# A minibinder against a DUF4262 domain-containing protein

The target was a DUF4262 domain-containing protein from Gammaproteobacteria.

Target sequence: MELKIFENGIQSHNQVIHRALLKNGLYVMHEKGYSYTVGMKNIGSPDLILFGQSSEIADEMFQVIFQAVQMGLLVLDQVKSIDHIFEPQPQLKHFSDMEKRRHFFAARTYYGSWDFNVLNVSMDFH

Starting binder: MPRYEYPLLVVVIGLDGRIRERNLEVFTDEREFERALERARRRRARLLGDPRVKNAFIATYLRERR

Backbone model:
Amino acid sequence: MELKIFENGIQSHNQVIHRALLKNGLYVMHEKGYSYTVGMKNIGSPDLILFGQSSEIADEMFQVIFQAVQMGLLVLDQVKSIDHIFEPQPQLKHFSDMEKRRHFFAARTYYGSWDFNVLNVSMDFH
Amino acid sequence: MPRYEYPLLVVVIGLDGRIRERNLEVFTDEREFERALERARRRRARLLGDPRVKNAFIATYLRERR
């Protein structure tokens, strides 16, 4: 067992992610110019990244997608777009392993490895 | 019989890219939901013609898949 609780608060951000995942099942990380999910792997789904939208828009969108996946209404690996949940429909694009490793740092920390899939959500509105 | 809820979320985005309006309404009657969704679609079309609106989207994320 690794004890990191009291070491200068290094684990405080990771604790926030863990608490959000225990409470809600999803954490949304906001960076400059993009947002991404942590925790979708726990329900058997790719995690998501969204560029060029505000954090509040990303929060709304990712929460809707997460709930749809959780309820079995949407399987992200089997669709090219999310057309029966949203209007206008977002597109799901490939996100390379190289780009994953440049962006999903909080997810890497939470999962303990890069063994998780990701997709890029592309929106029609700007 | 399972209970179904039909959430209808409308989000209006201002020119600054921020949420100008967020309206979540939850229906338990499918006919009321379908009518409200049609109204939301018409409103979205009007909003997209508004020069102060960057975009708007509609989400229905608890709808049962068939």
């Amino acid at each position: 067992m690794e004890l990191k609780i009291f070491e200068n608060g290094i684990q405080s951000h990771n604790q926030v992610i863990h608490r959000a995942l225990l409470k809600n099942g999803l954490y949304v990380m906001h960076e400059k110019g993009y947002s991404y999910t942590v925790g979708m792997k726990n329900i058997g789904s790719p995690d998501l990244i969204l560029f060029g939208q505000s954090s509040e828009i990303a929060d709304e969108m990712f929460q809707v997608i997460f709930q749809a996946v959780q309820m079995g209404l949407l399987v992200l690996d089997q669709v090219k777009s999310i057309d029966h949940i949203f209007e206008p429909q977002p597109q799901l694009k490939h996100f390379s392993d190289m780009e994953k490793r440049r962006h999903f740092f909080a997810a890497r920390t939470y999962y303990g490895s890069w063994d998780f899939n990701v997709l890029n959500v592309s929106m029609d509105f700007h | 019989m399972p209970r179904y809820e039909y959430p209808l979320l409308v989000v209006v985005i201002g020119l600054d890219g921020r949420i100008r309006e967020r309206n979540l309404e939850v229906f338990t009657d499918e006919r009321e939901f379908e009518r409200a969704l049609e109204r939301a679609r018409r409103r979205r079309a009007r909003l997209l013609g508004d020069p102060r609106v960057k975009n708007a989207f509609i989400a229905t994320y608890l709808r049962e898949r068939r």

All structures and changes in binding described here were computed, not measured.

## Trial 1: N55G

The binder's N55, in strand 3, rested against target F125. The N55G variant was predicted to bind far more tightly than the starting design and became the baseline. Glycine only grazed F125, but binder R44 gained a hydrogen bond to the F125 backbone, and binder L48 met target H126. Removing the side chain probably let this end of the target settle against helix 1.

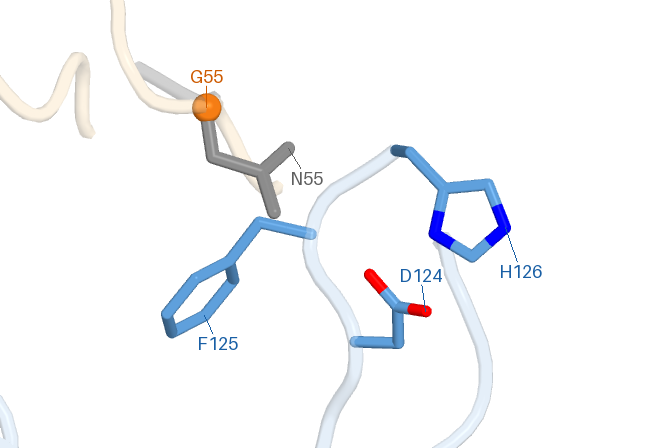
N55G beside target D124, F125 and H126, with the old side chain gray, the new one orange and target residues blue. Dashes in these pictures mark polar contacts in a single prediction; the text goes by what most predictions agree on, which may be fewer bonds.

## Trial 2: I19L+R20L

Loop residue I19 touched target E56 and I57, its backbone hydrogen-bonding to E56; R20, in strand 2, had no lasting contact. The mutant was expected to bind much as the baseline did and was not kept. L19 reproduced the isoleucine contacts and L20 made none, consistent with an unchanged interface.

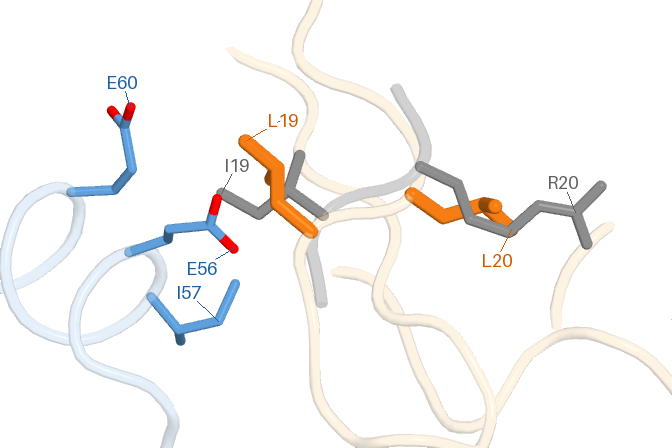
I19L+R20L with target E56, I57 and E60.

## Trial 3: R22K

R22, in strand 2, lay against target E60 in a salt bridge. R22K had essentially no effect on predicted binding, and arginine stayed. Lysine preserved both the packing and the bridge, suggesting that either long, positive side chain could serve.

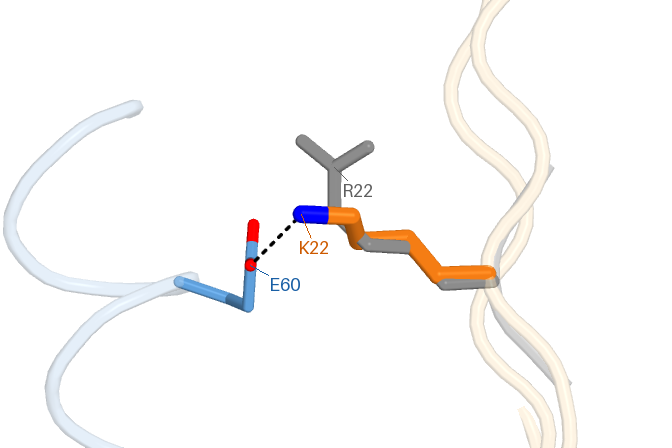
R22K beside target E60.

## Trial 4: F57H

F57, in strand 3, sat among target M61, F86, M123 and F125. Predicted binding with F57H worsened greatly, and the baseline stood. The variant could not be placed reliably on the target, so its contacts were unknown. The smaller, more polar histidine probably suited this hydrophobic pocket poorly.

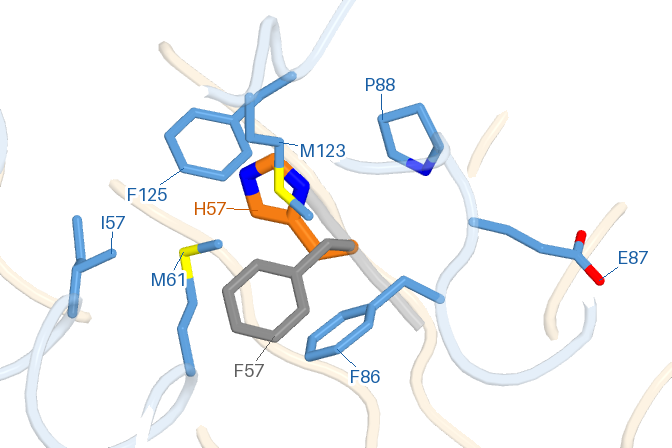
F57H laid onto the baseline pose, among target I57, M61, F86, E87, P88, M123 and F125.

## Trial 5: A45E+G55N

A45, in helix 1, had no persistent contact, while G55 brushed target F125. The modelled variant engaged the target far less strongly than the baseline did and was discarded. Asparagine again leaned on F125, and the contacts of binder R44 with that residue and binder L48 with target H126 vanished. This reversal of trial 1 implicated G55N, although A45E may have contributed.

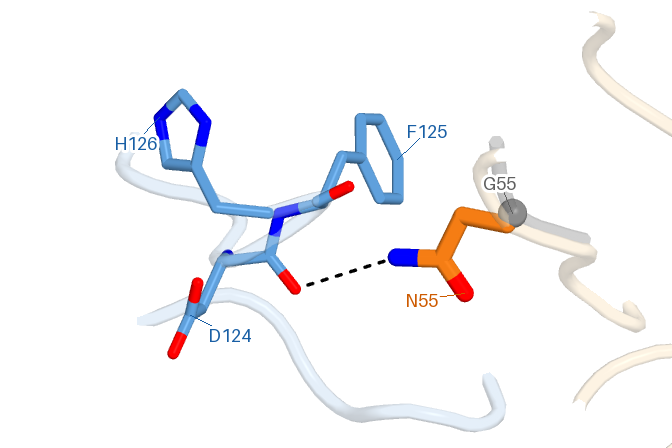
G55N beside target D124, F125 and H126.

## Trial 6: I19F+R41G

I19 touched target E56 and I57; R41, in helix 1, formed a salt bridge with target E87. The variant was predicted to bind less tightly than the baseline and was dropped. Binder F19 and L9 gained contact with target E60, but G41 lost E87. The missing bridge and glycine's low helix propensity were plausible causes, though neither replacement was tested alone.

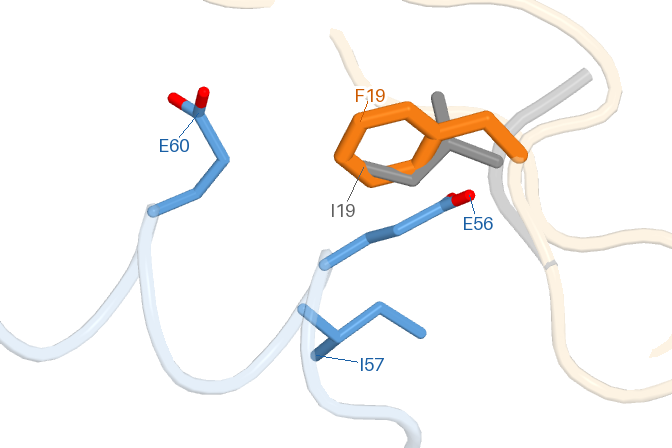
I19F beside target E56, I57 and E60.

## Trial 7: R22N+L62M

R22 paired with target E60, and loop residue L62 skimmed target M71 and L73. The mutant was expected to bind less avidly than the baseline and was set aside. N22 offered E60 only a hydrogen bond, while M62 remained peripheral. Since lysine had been tolerated at position 22, lost charge and reach seemed the likelier explanation.

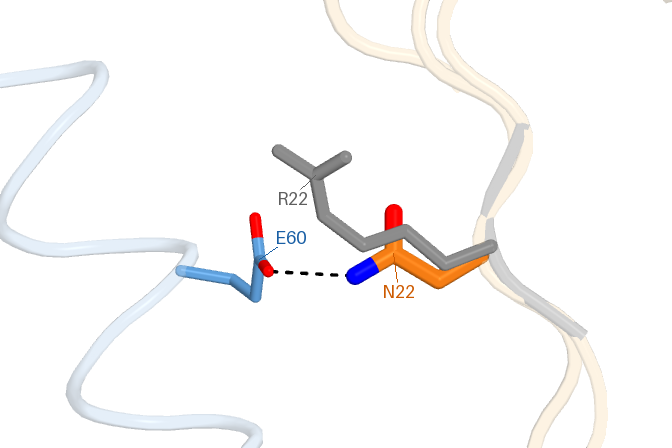
R22N beside target E60.

## Trial 8: I19H+F57Y

I19 lay against target E56 and I57, and F57 occupied the hydrophobic pocket. I19H+F57Y greatly weakened predicted binding and was not adopted. H19 retained the old contacts and binder L9 reached target E60, but Y57 lost target M123. The pocket may have accommodated the hydroxyl poorly, although a cost from H19 could not be excluded.

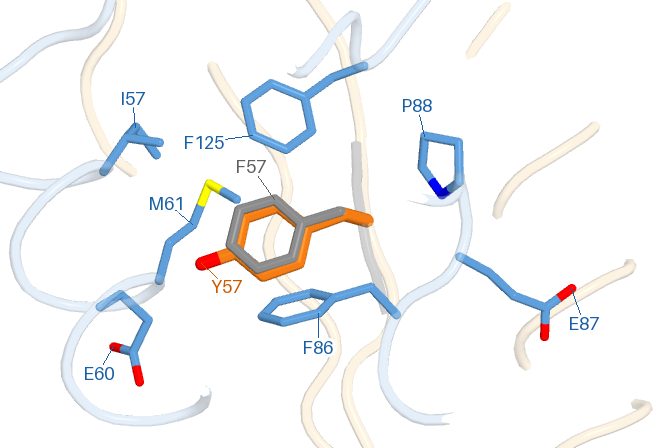
F57Y among target I57, E60, M61, F86, E87, P88 and F125.

## Trial 9: I19K+L48Q

I19 contacted target E56 and I57; L48, in helix 1, contacted target H126. Predicted binding with I19K+L48Q held, leaving the baseline unchanged. K19 traded I57 for a salt bridge to target E60, and Q48 traded H126 for a hydrogen bond to the backbone of target F125. The polar gains may have offset the lost packing.

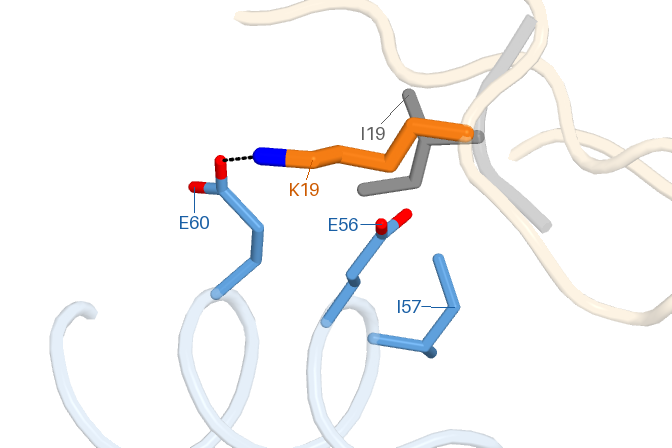
I19K beside target E56, I57 and E60.

## Trial 10: L37K+T60S

L37, in helix 1, grazed target E87; T60, in strand 3, shared a backbone hydrogen bond with target I85. The modelled variant engaged the target more strongly than the baseline did and succeeded it. S60 kept the bond, K37 had no stable contact, and target M71 exchanged binder Y61 for binder E64. These contacts did not readily explain the gain.

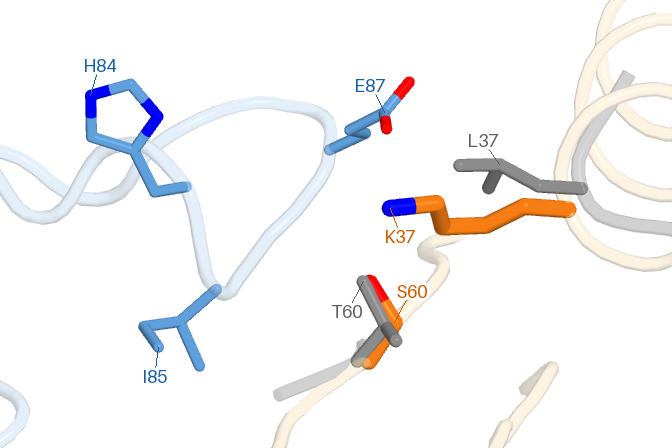
L37K+T60S with target H84, I85 and E87.

## Trial 11: G17L+A59L

The backbone of loop residue G17 hydrogen-bonded to target S54, and A59, in strand 3, nestled against target V64 and F86. The variant was predicted to bind far less tightly than the baseline and was rejected. L17 lost the bond. L59 kept its neighbors, but binder F57 lost target M61 and F86 while gaining I57, and binder A56 lost its backbone bond to target F125. Bulk at position 59 may have displaced the strand, with G17L possibly adding to the cost.

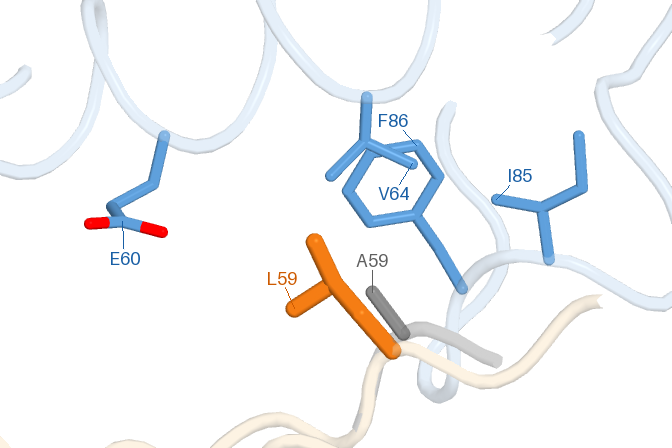
A59L among target E60, V64, I85 and F86.

## Trial 12: Y4V+R44L

Loop residue Y4 brushed target M71; R44, in helix 1, touched target P88 and hydrogen-bonded to the backbone of target F125. The mutant was expected to bind less avidly than the baseline and was not retained. V4 made no lasting contact, and L44 shifted to target E87. Binder L48 and A56 lost their links to target H126 and F125, respectively, although binder K54 gained a backbone bond to H126. Leucine's side chain, unable to hydrogen-bond, may have left this segment less well anchored.

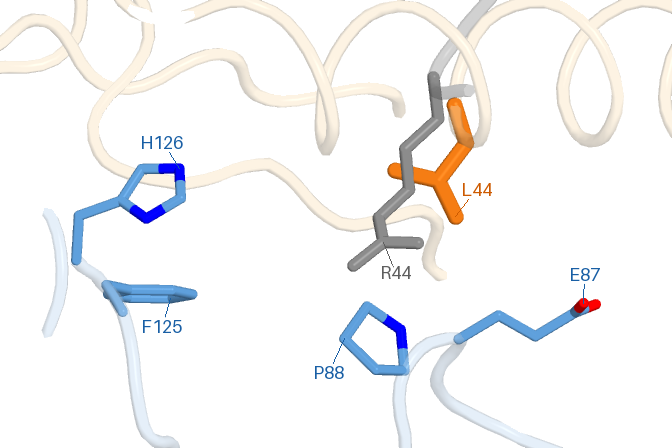
R44L with target E87, P88, F125 and H126.

## Trial 13: R22E+R41Q

R22 and R41 formed salt bridges with target E60 and E87, respectively. R22E+R41Q sharply weakened computed binding, so both arginines stayed. E22 put a negative charge near E60, while Q41 still touched E87 but with a hydrogen bond in place of the bridge. Binder A56, F57 and E64 also lost contacts. Repulsion probably compounded the loss of the bridges.

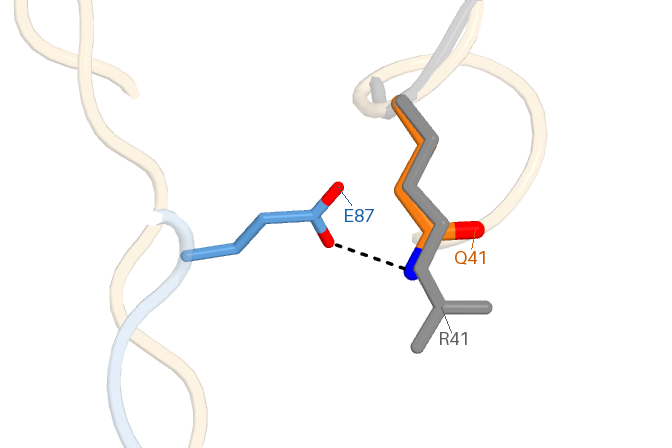
R41Q beside target E87.

## Trial 14: I19R+R44Y

I19 touched target E56 and I57, while R44 met target P88 and the F125 backbone. Predicted binding with I19R+R44Y worsened greatly, and the baseline remained. R19 formed a salt bridge with target E60, and Y44 kept P88, but the hydrogen bonds from binder positions 44 and 56 to F125 disappeared. Because K19 had made a similar bridge without evident harm, R44Y was the likelier cause.

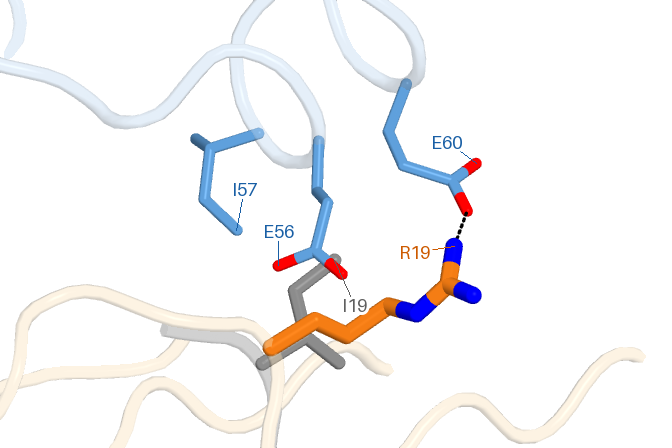
I19R beside target E56, I57 and E60.

## Trial 15: I19S+A59I

I19 rested on target E56 and I57, and A59 on target V64 and F86. The modelled variant engaged the target far less strongly than the baseline did and was discarded. S19 scarcely reached its neighbors. I59 kept the alanine contacts, but binder A56 and F57 suffered the same losses as in trial 11. The recurrence suggested crowding at position 59, though reduced packing at position 19 may also have mattered.

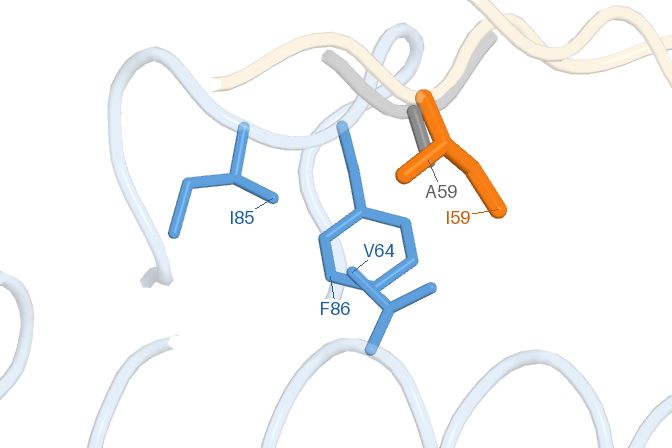
A59I beside target V64, I85 and F86.

## Trial 16: N23D+L62V

N23, in strand 2, had no persistent contact, and L62 lightly touched target M71 and L73. The variant was predicted to bind more tightly than the baseline and replaced it. V62 settled against L73, while D23 stayed unengaged. The shorter, branched valine may have fitted better, but its effect could not be separated from that of N23D.

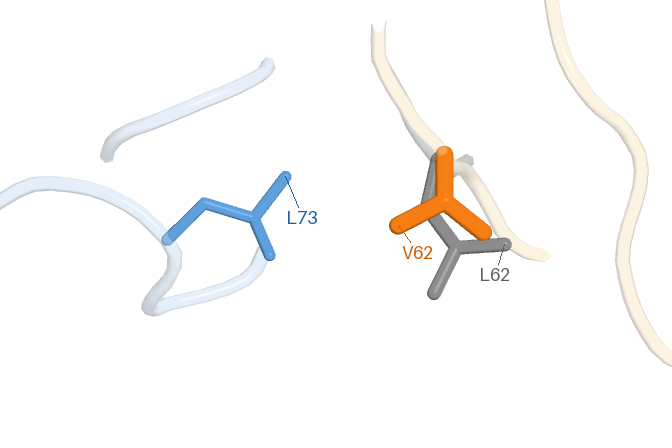
L62V beside target L73.

## What the predictions favored

The best design carried N23D+L37K+N55G+T60S+L62V. It was predicted to bind far better than the starting binder, through a confidently modelled interface.

Final binder: MPRYEYPLLVVVIGLDGRIRERDLEVFTDEREFERAKERARRRRARLLGDPRVKGAFIASYVRERR

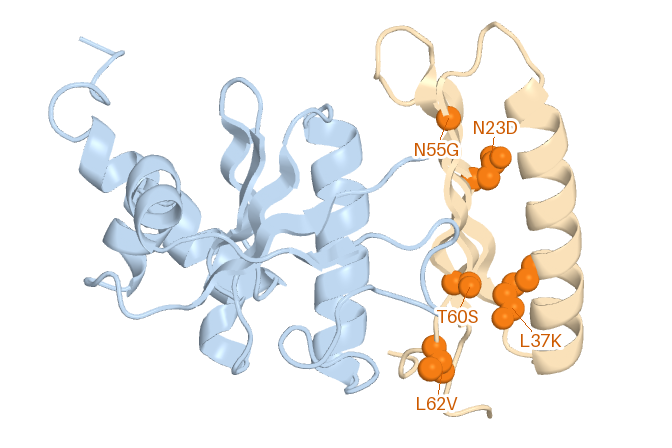
The final complex, with the target pale blue, the binder pale orange and side chains that differ from the start as orange spheres.

The predictions favored a close-fitting strand 3, with binder positions 56, 58 and 60 bonded backbone to backbone with target F125, E87 and I85. That fit appeared to need glycine at 55, phenylalanine at 57 for the hydrophobic pocket, and a small residue such as alanine at 59.

Around the strand, they favored positive side chains facing the target's glutamates: arginine or lysine at binder position 22 for E60, and arginine at 41 for E87. Arginine at 44 held the backbone of target F125 and H126. Binder position 19 tolerated leucine or lysine, while V62 with D23, and S60 with K37, were supported only as pairs.

The predictions disfavored asparagine at binder position 55 and histidine at 57. On the less direct evidence of paired replacements, they also disfavored tyrosine at 57, bulk at 59, a neutral or acidic residue at 22, and loss of arginine at 41 or 44.